The site on this bacterial DUF501 domain-containing protein poses a mixed chemical problem. Aromatic and aliphatic side chains lie among many arginines and lysines, with a few acids between them, so a binder has to cover greasy surface while accommodating the charges around it. All structures and binding outcomes here come from a model; none has been measured.

Target sequence: MITTLTPTQLDMIARQLGREPRGLVGIAHQTADGIPTVLQIRSLVDNRPFPTLFWLCSKDLYRAIAEIETSGWVKQIELEIQQDETLREAFRQNHVSYVAQRWQLMHPQDREQIEQLGFTRLFEQYGIGGISQWDKVRCLHMQYAHHLCGENVIGQRMDAEFGLQSLKIRI

The starting design is an acidic, helical minibinder of 85 residues: MTKEEVIQAMREFIKDFIEHAGEDDREFVIGKRLDDDEDDIAQSIWELLYFFRFFNGDDEGYDAIFKLIMAFDEFDDDDDEDEEE

Folding the sequences together gives this model.
């Protein structure tokens, strides 16, 4: 986790996104060459809540993950989760850990404002990918961003089946 | 709004976003789908919320999408649970 960013790091991030990001906290994951892959962001920007903690910022990863999404893989892995109690419980624990980590990493001002604005339930019930039904997968780029920063069984499966950990990452 | 109206509004937002996406946004529109599957539509809408909030410049877009997501989740979750007291 890198929370003090140099001008070079900020420039790389702006180039990756095509614009300046809002609510940037820092770099949560990067390549060995120092290219950011996951960003941590604030839970509130201009009083607008967002339950996603980690953002995938590599266009190479976005493209590769989009191919996986269009293949129908999400429905296949959701079926496995329904059929395999061990996998389903491990995935549920990934959501539990993500929700706990989001509260732990949350800026104190954001925590206070979330409570005052009445958004506490959003940050209690919505897990990885902004999902309140924790047996659904939905957004693979959010699952993979979590995997690069911690334990996520969906991202582990994506690496095993598609080799994403070997993908060449550029700005 | 009815569930069907929410889904149709979501589909129209996705269609409009795809039609007006610039070259800098191409990686964010790859994989967006307009078929009738409610889960595919919900996936696309969460990705658009990410886009508008994270890339900013369109707070009205964020507000519109956030309301649709909350309304959609209410239809998928019939439980009216009060978790705050």
């Amino acid at each position: 986790m890198i929370t003090t960013l140099t001008p070079t790091q900020l420039d790389m991030i702006a180039r990756q996104l095509g614009r300046e990001p809002r609510g940037l906290v820092g770099i949560a994951h990067q390549t060995a060459d120092g290219i950011p892959t996951v960003l941590q962001i604030r839970s509130l920007v201009d009083n607008r809540p967002f339950p996603t903690l980690f953002w995938l910022c590599s266009k190479d990863l976005y493209r590769a993950i989009a191919e996986i999404e269009t293949s129908g893989w999400v429905k296949q892995i959701e079926l496995e989760i329904q059929q395999d109690e061990t996998l389903r419980e491990a995935f549920r624990q990934n959501h539990v850990s993500y929700v706990a980590q989001r509260w732990q990493l949350m800026h104190p001002q954001d925590r206070e404002q979330i409570e005052q604005l009445g958004f506490t339930r959003l940050f209690e019930q919505y897990g990885i990918g902004g999902i309140s039904q924790w047996d659904k997968v939905r957004c693979l780029h959010m699952q993979y961003a979590h995997h690069l920063c911690g334990e996520n069984v969906i991202g582990q499966r994506m690496d095993a089946e598609f080799g994403l950990q070997s993908l060449k990452i550029r700005i | 709004m009815t569930k069907e109206e929410v889904i149709q509004a979501m589909r129209e937002f996705i269609k409009d976003f795809i039609e007006h996406a610039g070259e800098d946004d191409r990686e964010f529109v790859i994989g967006k789908r307009l078929d009738d599957d409610e889960d595919d539509i919900a996936q696309s809408i969460w990705e658009l919320l990410y886009f508008f909030r994270f890339f900013n410049g369109d707070d009205e877009g964020y507000d519109a999408i956030f309301k649709l997501i909350m309304a959609f989740d209410e239809f998928d979750d019939d439980d009216d649970e009060d978790e705050e007291e």

Each variant mutates the incumbent, the best binder so far, and is compared with it.

## Variant 1

Following N56K, Y62L, D63R and E84L, the binder is predicted to bind far more weakly. The model cannot place it reliably, so there are no new contacts to read. Originally, binder Y62 lies against target R48 and F50 and hydrogen-bonds to the P49 backbone, while binder D63 pairs with target R48. Reversing that charge and shrinking its aromatic neighbour are likelier causes than the changes at 56 and 84, which had no steady contacts. The starting design remains the incumbent.

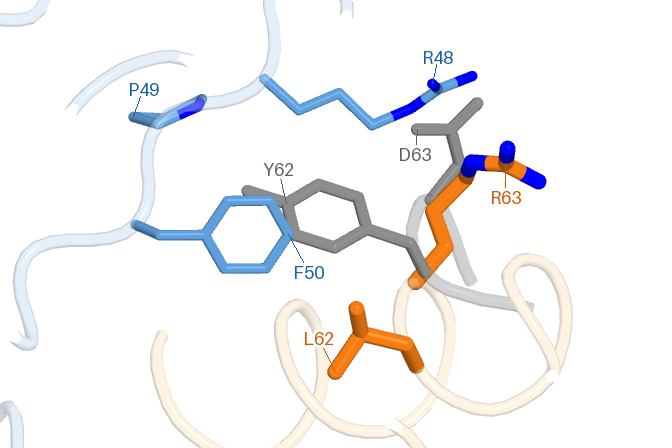
Y62L and D63R near target R48, P49 and F50, with old side chains gray, new ones orange and target residues blue. These views use one predicted model apiece and draw its polar contacts as dashes; some don't hold up in repeat predictions, and the text doesn't count them.

## Variant 2

With R53F, F54I and D76H, predicted binding goes up, and all three are carried forward. In helix 4, binder H76 hydrogen-bonds to target Q133, which the aspartate only grazed. Helix 3 is harder to explain: F53 gives up the arginine's contacts with target V45 and F50, and I54 touches target F50 in place of the phenylalanine's broad patch around L17, P21, I41 and W55. Removing a positive charge near target arginines may help, but no mutation is isolated.

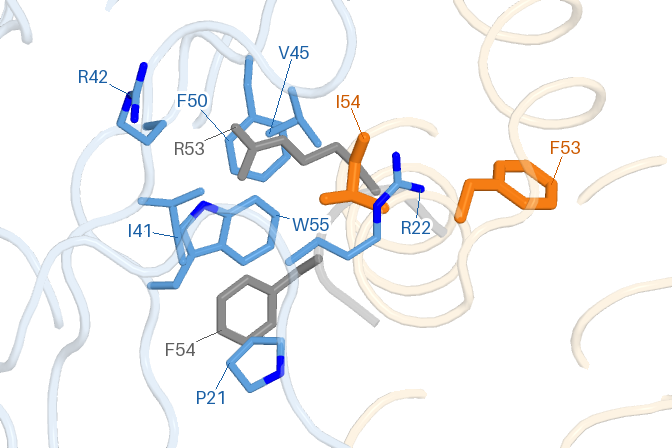
F54I and R53F with target P21, R22, I41, V45, F50 and W55.

## Variant 3

Once E27Y and N56E are introduced, the modelled binder holds the target more loosely. Binder E27, in helix 2, had a salt bridge to target R63; tyrosine finds no steady partner. Loop residue 56 loses its hydrogen bond to target R19. The pose shifts and binder D25 also leaves R19, suggesting that these polar links help position helix 2. Neither mutation is kept.

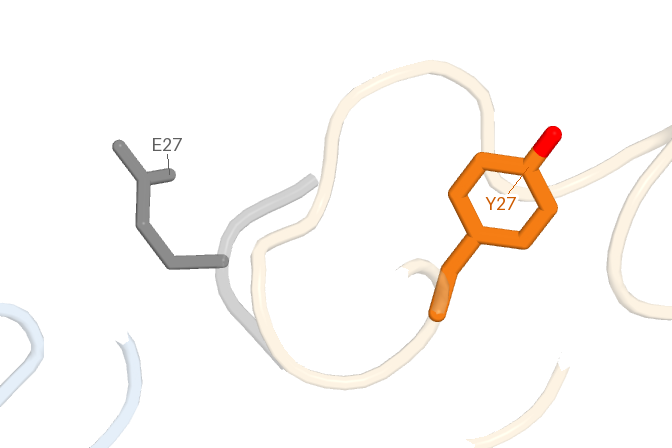
E27Y, with the old binder laid onto the new pose and no target residue near enough to draw.

## Variant 4

Per the model, binding after D24E and F28Y moves upward, making this the incumbent. Binder E24 keeps its backbone hydrogen bond to target K59 and adds a salt bridge to R19, plausibly through its longer reach. Binder Y28 stays against target K59 and Y62, though it leaves L17. The added charge pair is the more visible gain.

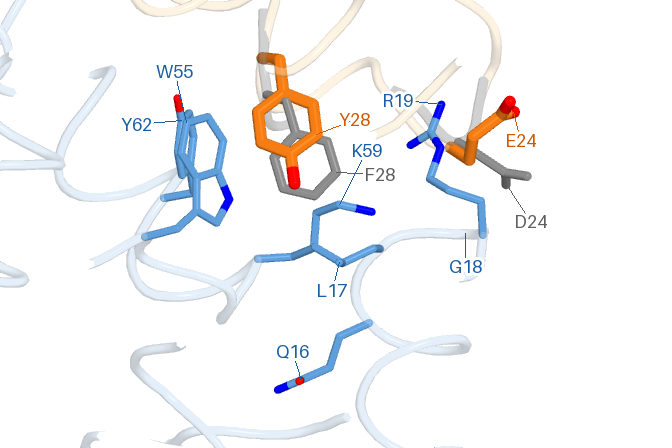
F28Y and D24E with target L17, R19, W55, K59 and Y62.

## Variant 5

G31F and I54V leave the predicted hold on the target much looser. In the incumbent, binder I54 has settled against target P21, R22, I41 and F50, with a backbone hydrogen bond to R22. Valine retains only F50, as though too short to fill the space. Binder F31 gains no steady contact, and replacing a loop glycine may also strain the chain. Both are dropped.

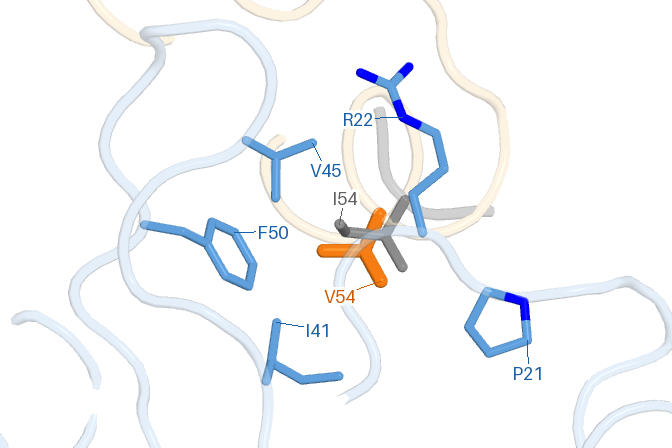
I54V with target P21, R22, I41, V45 and F50.

## Variant 6

Following D36S, Q43L, M70I and D73Y, predicted binding is far weaker, and the incumbent stands. Binder residue 36 loses its salt bridge to target R138, and L43 also leaves R138, keeping only I131. In helix 4, I70 loses target L122, while Y73 trades hydrogen bonds to target Y126 and S132 for one to the G130 backbone. The damage may well be cumulative.

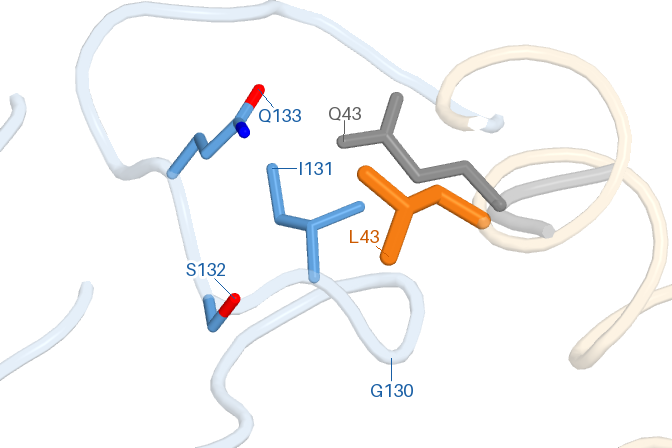
Q43L near target G130, I131, S132 and Q133, with the old binder laid onto the new pose.

## Variant 7

With R26K, A42M, Y50N and F55L, computed binding goes up, and all four join the incumbent. Binder K26 and M42 make no steady contact. Binder N50 still lies against target F50 and W55, and hydrogen-bonds to T52 itself, where tyrosine used its backbone. Binder L55 keeps target L17, R19 and W55, though a backbone hydrogen bond to R19 goes. Binder Y28 now reaches target L17 and W55, so smaller side chains on helix 3 may let helix 2 sit closer.

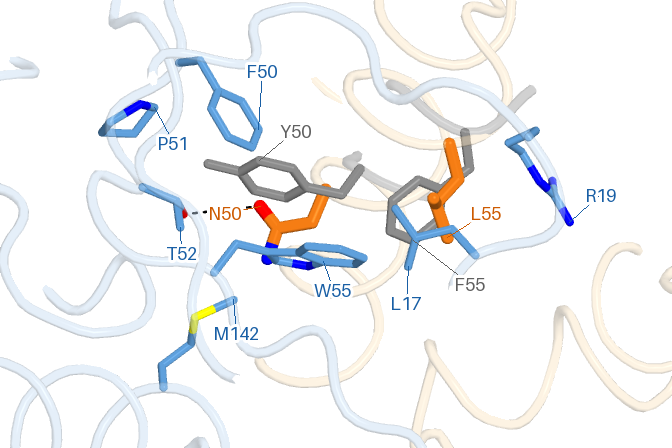
Y50N and F55L with target L17, R19, F50, T52 and W55.

## Variant 8

Once Y28F, K32M and D40Y are in place, the binder is expected to bind about as before, so the incumbent stays. Binder F28 touches the same target residues as tyrosine (L17, W55, K59 and Y62), suggesting that the hydroxyl is dispensable. Position 32 has no steady contact either way. Binder Y40 gives up a salt bridge to target R138, with no apparent net cost.

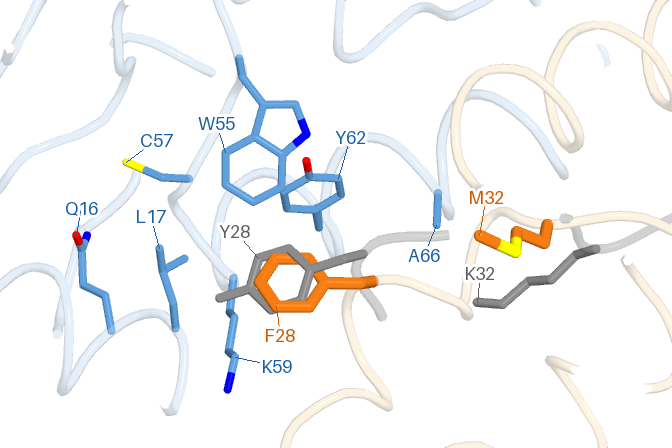
Y28F and K32M with target L17, W55, K59, Y62 and A66.

## Variant 9

Per the model, binding after N50E and D59N hardly moves, and neither is adopted. Binder E50 shifts its hydrogen bond from target T52 to W55 and reaches M142. Binder N59 exchanges salt bridges with target R22 and R48 for hydrogen bonds to R22 and D46. Both positions seem to accept alternative polar arrangements, though opposing effects could be cancelling.

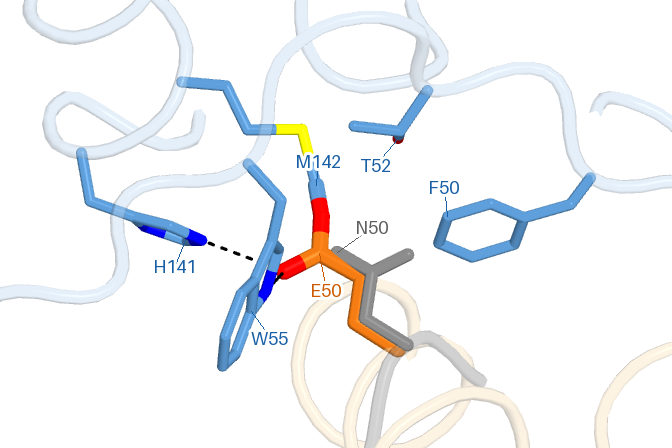
N50E with target F50, T52, W55, H141 and M142.

## Variant 10

E47R, F51Y and D59E leave the modelled hold looser, and are discarded. Binder R47 looks attractive, with a salt bridge to target E69 and a hydrogen bond to H141, while position 51 only grazes target R19 as either residue. However, binder E59 loses target R22 and sits near the like charge of D46, and binder I30 loses target Y62, A66 and H141. These losses may outweigh the new pair.

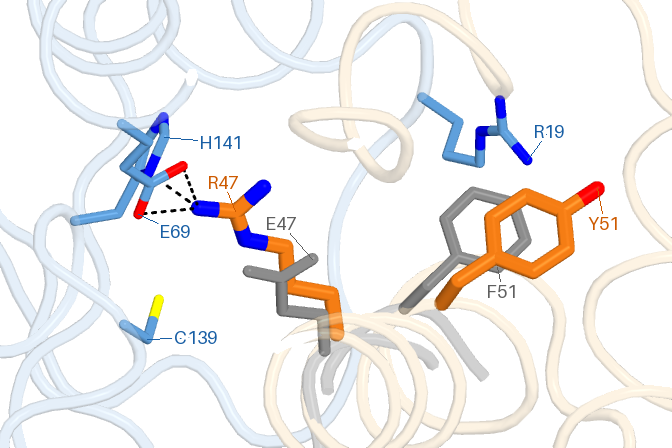
E47R and F51Y with target R19, E69, C139 and H141.

## Variant 11

Following Y28L and F51M, the binder is predicted to bind much more weakly, so the incumbent holds. Binder L28 keeps target L17 and K59 but loses the aromatic W55 and Y62. Since phenylalanine was tolerated here, the ring appears to matter. Position 51 had little target contact to lose, although methionine could disturb the binder's own packing.

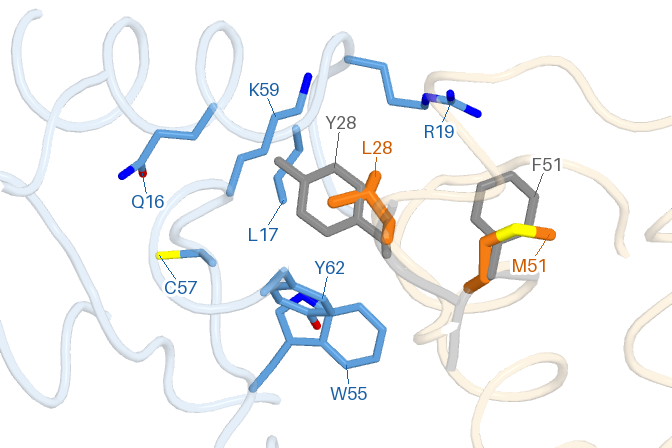
Y28L and F51M with target L17, R19, W55, K59 and Y62.

## Variant 12

With D35E and G57F, predicted binding stays roughly put, as does the incumbent. Binder loop residue 35 has no steady partner before or after. Binder F57 rests against target P21 and R22, where glycine only skimmed R22, but binder Y28 loses target L17 and K59. The added surface brings no evident net benefit.

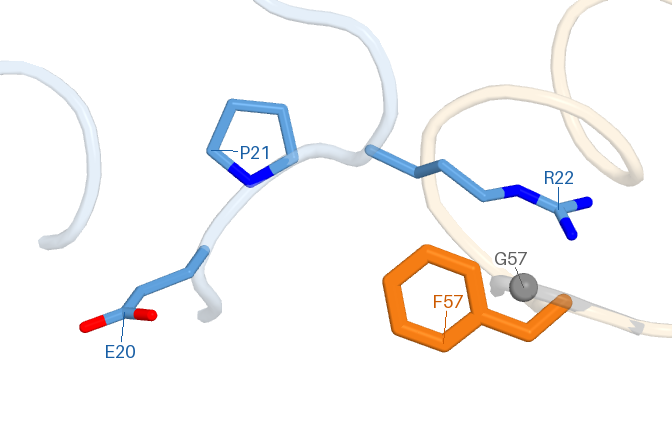
G57F with target E20, P21 and R22.

## Variant 13

Once E24K and D73P are made, the modelled binder binds more loosely, and both are set aside. Binder K24 loses the glutamate's salt bridge to target K59 and brings positive charge next to R19. Binder P73 abandons a salt bridge to target R121 and a hydrogen bond to Y126; proline may also distort helix 4. Either mutation could explain the decline.

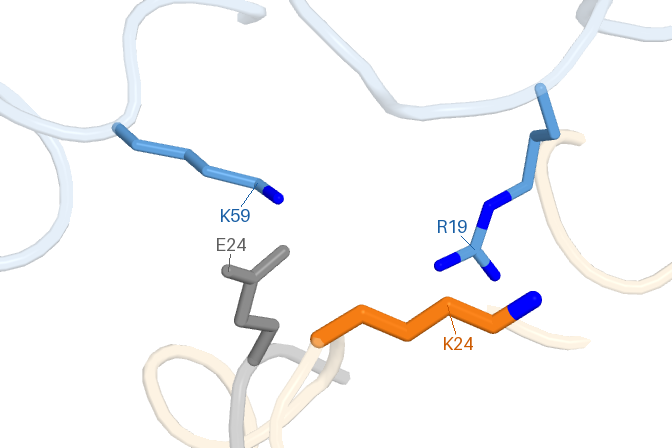
E24K with target R19 and K59.

## Variant 14

Per the model, binding after D25Y and L55Y moves downward, leaving the incumbent unchanged. Binder Y25 forfeits the salt bridge to target R19. Binder Y55 gains a hydrogen bond to target W55 but also leaves R19, and binder Y28 loses target L17 and W55. Releasing that arginine is a likely cost, perhaps compounded by crowding from the larger ring at 55.

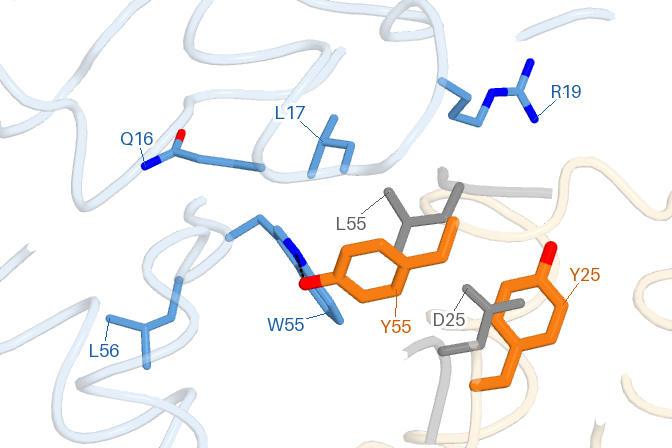
L55Y and D25Y with target L17, R19 and W55.

## Variant 15

Q43K and G57P leave the predicted hold tighter, and both are kept. Binder K43 turns glutamine's hydrogen bond with target E69 into a salt bridge, while still lying along R138 and C139. Binder P57 rests against target R22 and may stiffen its loop. Binder D39 also gains salt bridges to target K75 and R138. The two mutations cannot be credited separately.

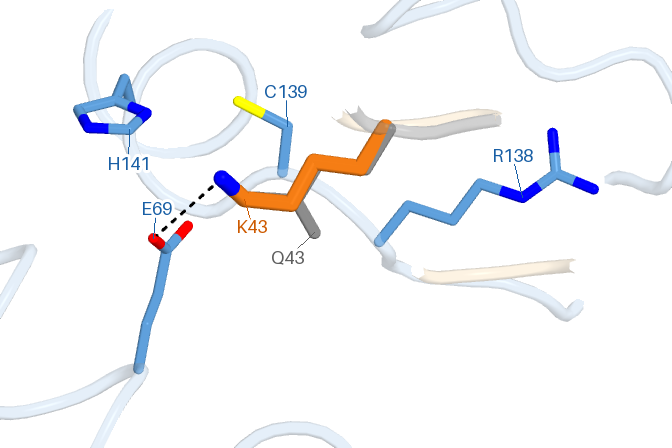
Q43K with target E69, R138, C139 and H141.

## What the target wants

Variant 15 is the best design overall, with a confidently modelled interface and predicted binding far stronger than at the start.

Final sequence: MTKEEVIQAMREFIKDFIEHAGEEDKEYVIGKRLDDDEDDIMKSIWELLNFFFILNPDDEGYDAIFKLIMAFDEFHDDDDEDEEE

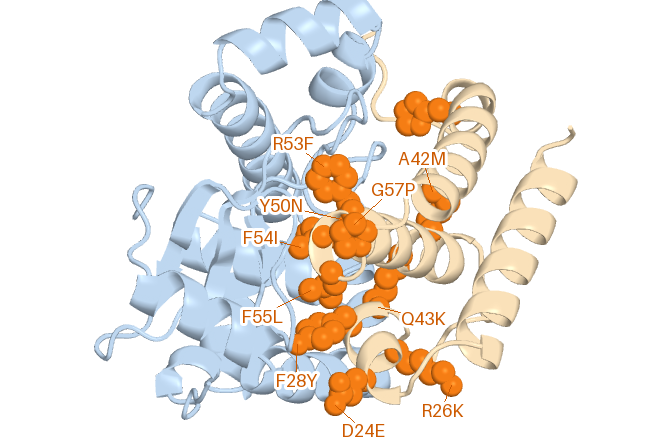
The final complex, with the target pale blue, the binder pale orange and side chains that differ from the start shown as orange spheres.

The predictions favor a nonpolar centre. Binder position 28 suits an aromatic ring against target W55 and Y62. Isoleucine at 54 fits among target P21, I41 and F50, with binder F53 alongside and L55 against target L17 and W55; position 50 accepts a smaller polar residue. Binder W46 and F66, never varied, cover the region around target P49, P51 and Y126, and binder Y62 lies against target R48.

Around this centre, they favor matched charges: binder acids at 25, 27, 37, 39 and 63 facing target R19, R63, K75, R138 and R48, and lysine at 43 facing target E69. Binder D73 and H76 supply hydrogen bonds to target Y126 and S132, and 59 takes aspartate or asparagine.

They argue against leucine at 28, valine at 54, positive charge at 24 or 63, and replacing the acids at 25, 27 or 73 with tyrosine. Because mutations always came in groups, each of these preferences remains an inference.